# Mutations at the interface of a minibinder and a Brachyspira repeat protein

The target is a tetratricopeptide repeat-containing protein from Brachyspira.

Target sequence: MNDNLIDIKNLAKQKFNLSLYKDVVDIINNFLNDFRNCSDSEIYYIRGLANQELKLYENAIDDYDKAIKLNSNDEKMYYLRALSKFQLGLFEEAIRDYNKFIEFNPNYVWAYNDRGNAKYNLGLYYDAIEDYNKAIELKPDNELAYHNMANAKYNIGLYEEAIKDYNKVLELNPNANIVYCDKNNLKDINNDQ

Starting minibinder: MSEEERYLRPVPGKEVRDEDGNVVANVSENDEGYYLNIPNDGRVIKVYRLDFELTDEQLEEIYEAYEEEDDDEELDERLRELARYFLREYEEQ

Predicted starting complex, target first:
């Protein structure tokens, strides 16, 4: 039993590392069909990751639910479930899962940015700005958080503050993350193909 | 180029809002061009620099692309195609 489970997990991880996500799901589905009472949280975590890569977010959430039920102290499951919930537009549920993850990891910059994004999508712009500010406090050169905060400020009419934050983005990343749509950039795009 | 020449300034009246009042596109400028900002899911910075100012009609086409495409890579491809088309229109004027 345990050796068969270990072999299945190792094969699934191997397939995952090759980006063969459908194979990961098929391998685990076949195993769980024969072993319906499996209590291993990692097998659900692996299938959840593969489902997430396949953009099967409802299936990913179901897998993370099962992993959390089996090990409620594995905080990364809450973060992963929040990401899938965000993709489905379940922003209030995503915020609750981000909150749970932040309890364990109060200095993880991405969780504040991601929770801010969920709040932004609910139109909770002032609350989103607080989260983006926390992300900037933790990483002062976080050009993504400045951009997100500028967008939130623009939405609530704080235009001059938003422009200051857009200028900070340009200062931190003058050419690297800006798509150029001029004659030269359009030809460069074609050449990349 | 001086810092003042690179500093972004607002372009009055160049924004698009959805029916709920949320900003889905805005424009700023400096001496290098016009910067079309597309607020999105917050995971990727989406700013497009243009050598020419978009008309209000062209800005609405950008909004329509944003509304139609839910995949970031496909949206980026669509916006690049639109920019190429708009540049052609601009040069023909």

None of these binders has been made or assayed, and all structures and binding effects are predictions.

## Binder loops and the paired strand

The first mutant, Y7I/D41N, alters two binder loop residues: Tyr7, which rests against target Asn167, and Asp41, which lies on target Phe86. Were the binder to take on both mutations, the predicted result would be weaker binding. The mutant has no reliable pose, so the cause is unclear, and the starting design remains the current lead.

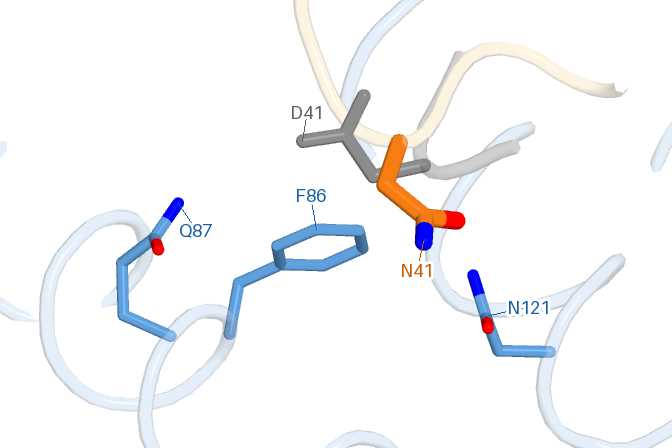
D41N near target Phe86, Gln87 and Asn121, with the old side chain gray, the new one orange and target residues blue. Only one of the repeated predictions is pictured each time, with dashes for its possible hydrogen bonds; the text goes by what most predictions agree on, which may be fewer bonds.

D41E/R49F lengthens binder Asp41 and replaces Arg49, which touches target Tyr180 and pairs its backbone with target Val179 and Cys181. The likely effect is that modelled binding gets weaker. No dependable structure emerges, though the change at position 41, shared with the previous mutant, is one possible cause.

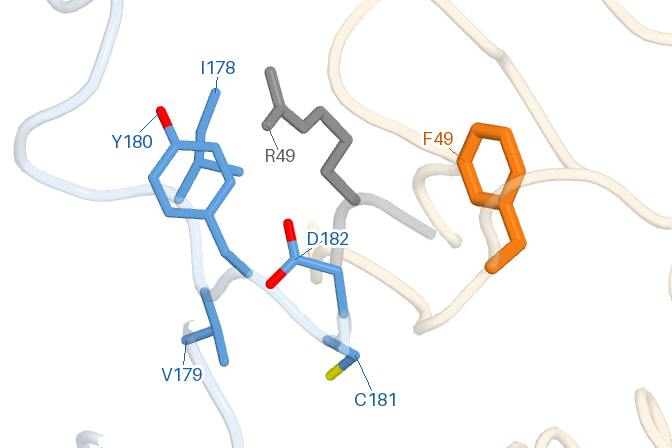
R49F, overlaid on the earlier design's pose, beside target Ile178 through Asp182.

## The helical face and the surface around target Cys181

In P10T/A83Y, the binder gives up Pro10, which contacts target Ile163, and the helical Ala83, which contacts target Cys181. This mutant is expected to bind less avidly than the current lead. It cannot be placed with confidence; threonine may loosen the loop, or tyrosine may be too large for its site.

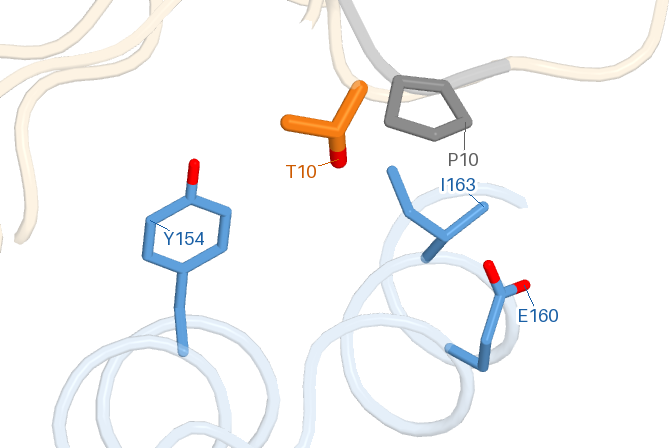
P10T, overlaid on the earlier design's pose, near target Tyr154, Glu160 and Ile163.

S28F/R84Y replaces Ser28, on the binder's second strand and just within reach of target Ile163, and Arg84, on its second helix against target Leu186. The predicted result is greatly improved binding, and this mutant becomes the current lead. Phe28 meets target Tyr154, Ile163 and Tyr166, while Tyr84 keeps the Leu186 contact. The phenyl ring plausibly covers a hydrophobic patch that serine leaves open, but neither mutation is examined alone, so neither can take the credit.

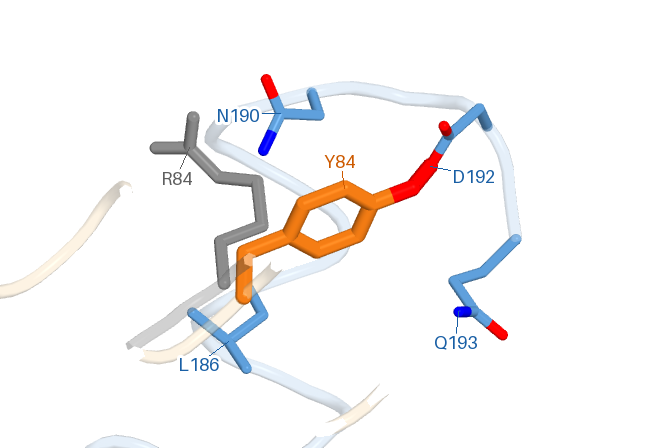
R84Y beside target Leu186, Asn190, Asp192 and Gln193.

## The central loop and its flanking contacts

G42P removes a glycine in the binder's central loop whose backbone hydrogen-bonds to target Asn113, Asn117 and Asn148. The mutation seems not to matter for predicted binding and is set aside. Pro42 keeps the Asn148 bond and leans on Asn117, while binder Asp41 loses its contacts and Arg43 its salt bridge to target Asp114. New packing may offset the lost polar interactions.

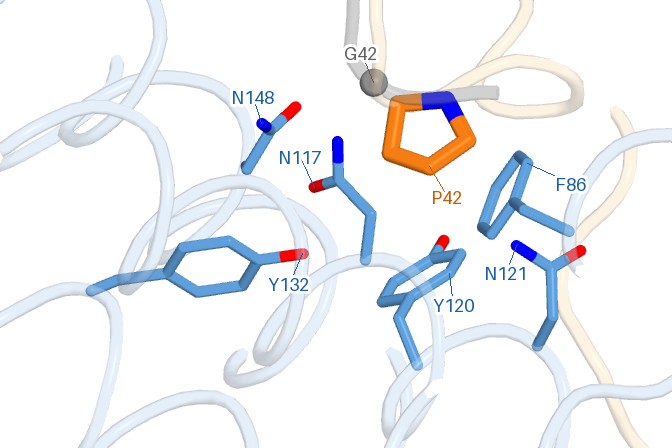
G42P among target Phe86, Asn117, Tyr120 and Asn148.

K46Q/L87E changes binder Lys46, which grazes target His147, and Leu87, which lies against target Asp182, Lys183 and Leu186. The computed effect on binding is essentially null, and the current lead stands. Gln46 remains marginal and Glu87 finds no stable partner, suggesting that the leucine's packing is dispensable.

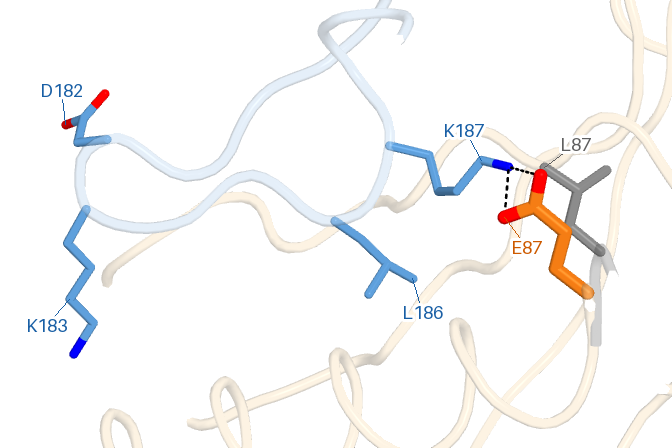
L87E near target Asp182, Lys183, Leu186 and Lys187.

D41W/I45L replaces binder Asp41, which touches target Phe86 and bonds through its backbone to Asn117, and binder Ile45, nestled among target Glu143, Leu144, His147 and Asn177. Were the binder to adopt this pair, predicted binding would decline. Trp41 lies on target Tyr120 and Asn121, Leu45 retains only Leu144 and His147, and binder Gly42 loses all three hydrogen bonds. A displaced loop or a poorer fit at position 45 could be responsible.

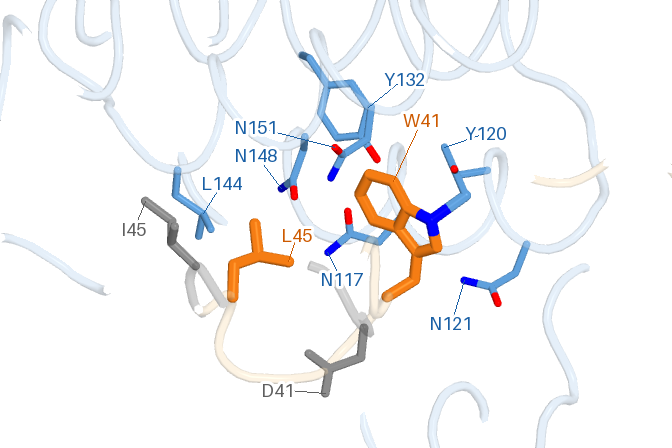
I45L and D41W with target Asn117, Tyr120, Asn121, Leu144 and Asn148.

N37F replaces an asparagine on the binder's third strand that hydrogen-bonds to target His147, Asn151 and Tyr166. The likely effect, as computed, is that binding gets far weaker. There is no trustworthy pose to inspect, but phenylalanine cannot reproduce the amide's hydrogen bonds and probably crowds this polar site.

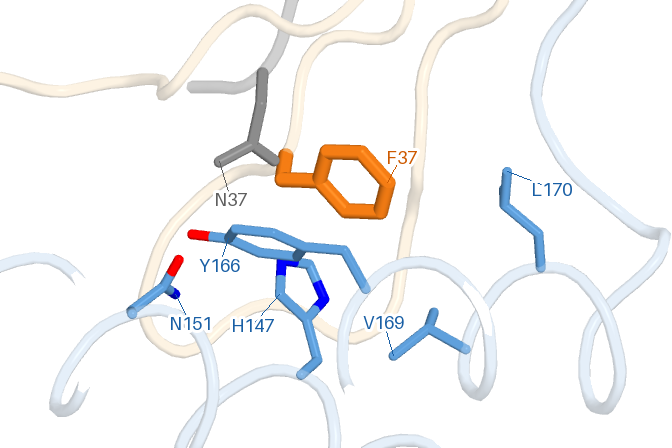
N37F among target His147, Asn151, Tyr166, Val169 and Leu170.

G42Q/Y48L alters binder Gly42, with its three backbone bonds, and Tyr48, a strand residue covering target Val179 and Cys181. The mutant is predicted to bind less avidly than the current lead. Gln42 keeps the bond to target Asn148 and adds one to Asn121, but binder Asp41 loses its contacts and Leu48 reaches only Val179. Reduced packing along the strand may contribute, although the two mutations cannot be separated.

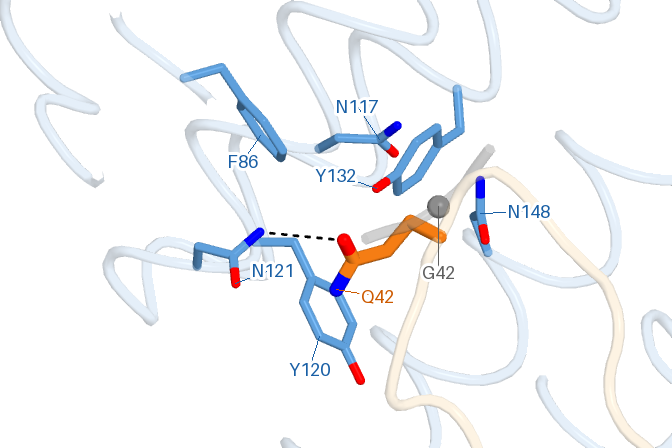
G42Q near target Asn117, Tyr120, Asn121 and Asn148.

## Peripheral salt bridges and the binder's second helix

D71S removes a binder loop carboxylate that pairs with target Lys55. On balance, predicted binding is unaffected, and the mutation is not kept. Ser71 makes no lasting contact, so the salt bridge probably contributes little, as is common where water competes for the charges.

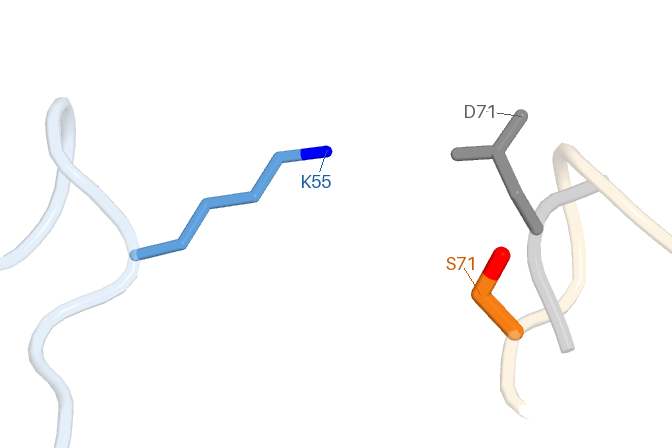
D71S opposite target Lys55.

A83L enlarges the binder alanine facing target Cys181. The mutation seems to help binding in the prediction and joins the current lead. Leu83 contacts the same cysteine, while binder Arg49 gains packing against target Ile178 and binder Arg17 bonds to the backbone of target Tyr154. Leucine suits a helix and may fill this space more fully than alanine, without the rigid bulk of the earlier tyrosine.

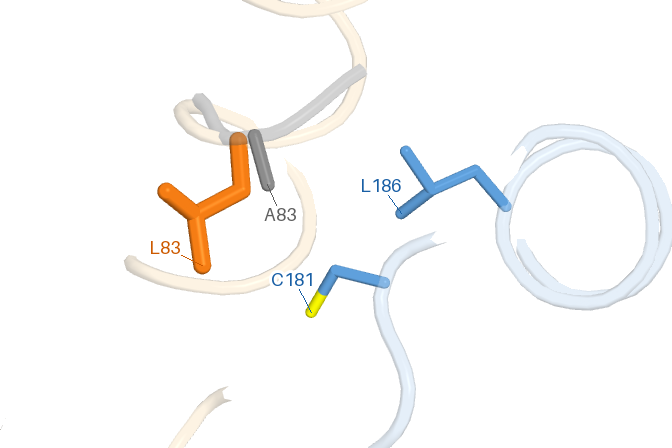
A83L beside target Cys181 and Leu186.

E91K reverses the charge of binder Glu91, which forms a salt bridge with target Lys183. Its computed effect on binding is negligible, leaving the current lead unchanged. Lys91 only brushes Lys183, and near the end of the helix the two charges can presumably avoid each other.

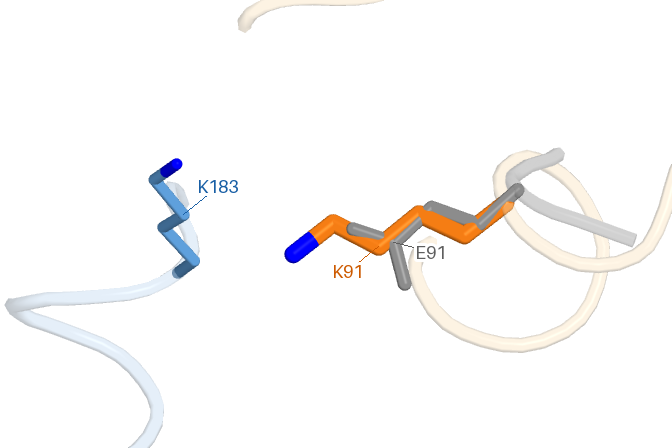
E91K near target Lys183.

## Loops and edges of the interface

R6F replaces binder Arg6, a loop residue that skims target Asn167, Leu170 and Pro174. Were the binder to carry it, the expected result would be poorer binding. Phe6 scarcely reaches Asn167, binder Arg17 loses its bonds to target Tyr154 and Tyr159, and binder Arg49 leaves target Ile178. The ring apparently finds nowhere to bury itself, but its local contacts do not explain the distant losses.

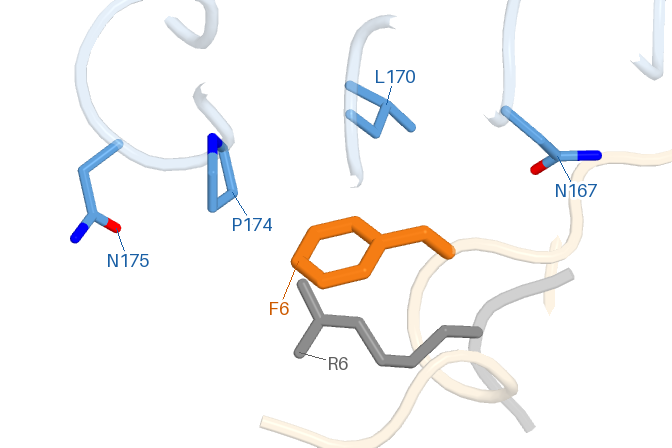
R6F near target Asn167, Leu170, Pro174 and Asn175.

N40R/G42P changes binder Asn40, which has no regular partner, and again replaces Gly42, bonded to three target asparagines. The likely effect is that modelled binding gets stronger, and both mutations enter the current lead. Pro42 fits against target Asn117, Tyr120 and Asn121 and keeps the Asn148 bond, whereas Arg40 merely grazes Asn121. Binder Pro39 gains a backbone bond to target Tyr120, and binder Arg43 trades target Asp114 for Phe86 and Gln87. Since G42P alone is neutral in an earlier background, the gain may come from Arg40 or from the pair reshaping the loop together.

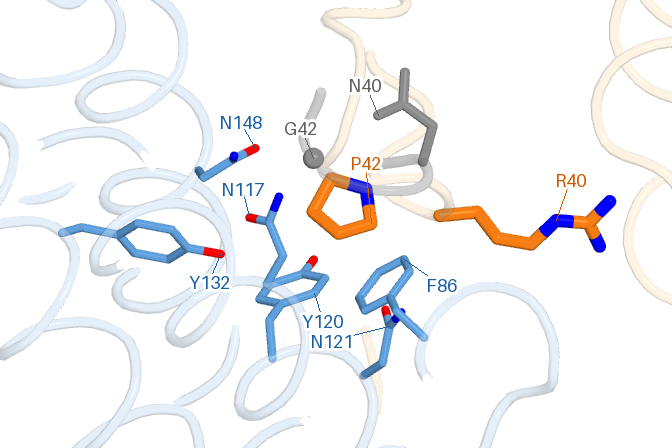
G42P and N40R with target Phe86, Asn117, Tyr120, Asn121 and Asn148.

R6E/R49Y changes binder Arg6, lightly touching target Asn167 and Leu170, and binder Arg49, which lies along target Ile178 and Tyr180. By prediction, this mutant should bind much as the current lead does, and it is not retained. Glu6 stays peripheral, while Tyr49 contacts target Tyr180 and Asp182 and preserves the backbone pairing. That pairing may matter more than the side chain.

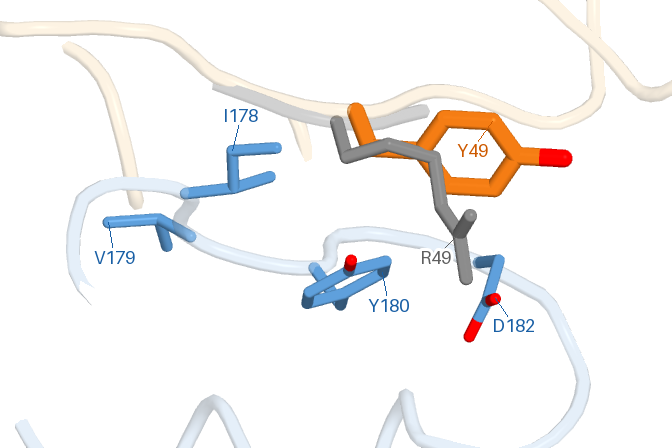
R49Y beside target Ile178, Val179, Tyr180 and Asp182.

L87Y/E91A replaces binder Leu87, now against target Asp182 and Leu186, and binder Glu91, now in only slight contact with target Lys183. Overall, computed binding is unaffected, and the current lead stays. Tyr87 meets Lys183 and Leu186, and Ala91 has no persistent contact, consistent with a tolerant helix end.

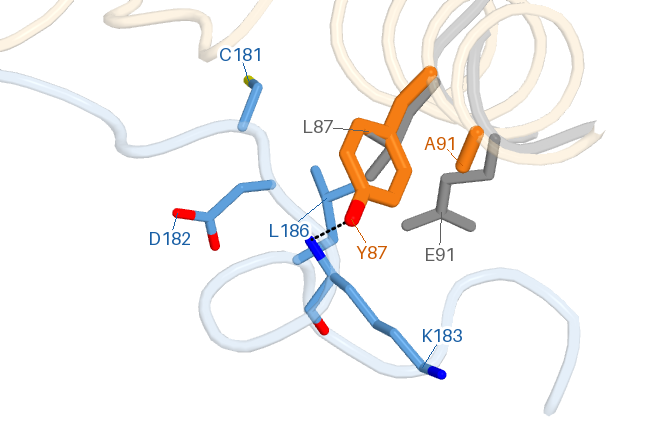
L87Y and E91A near target Cys181, Asp182, Lys183 and Leu186.

## The interface as a whole

The best design carries S28F/N40R/G42P/A83L/R84Y. It has a confidently modelled interface and is predicted to bind far better than the start.

Its sequence: MSEEERYLRPVPGKEVRDEDGNVVANVFENDEGYYLNIPRDPRVIKVYRLDFELTDEQLEEIYEAYEEEDDDEELDERLRELLYYFLREYEEQ

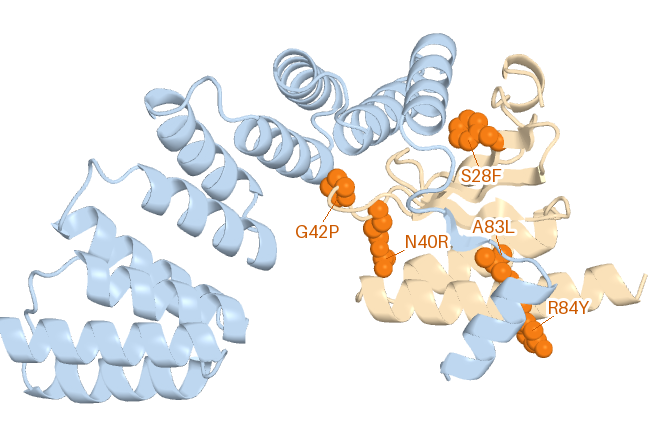
The whole final complex, with the target pale blue, the binder pale orange and side chains that differ from the start as orange spheres.

The predictions favor a binder that combines polar anchors with well-fitted hydrophobic packing. Binder Asn37 supplies a small amide for target His147, Asn151 and Tyr166, and the backbone at binder positions 47 and 49 pairs with the target strand around Val179. Leucine is favored at 83, against target Cys181. Two further preferences hold only as pairs: aromatic rings at 28 and 84, facing target Tyr154, Ile163 and Tyr166 and target Leu186 respectively, and Arg40 with Pro42 in the central loop.

The predictions argue most strongly against phenylalanine at binder position 37, and also disfavor it at 6. Keeping binder Tyr7, Pro10, Asp41, Ile45 and Tyr48 and avoiding tyrosine at 83 is prudent, although that evidence comes entirely from double mutants. Positions 46, 71, 87 and 91 accept the substitutions examined, and the peripheral salt bridges appear to add little predicted affinity.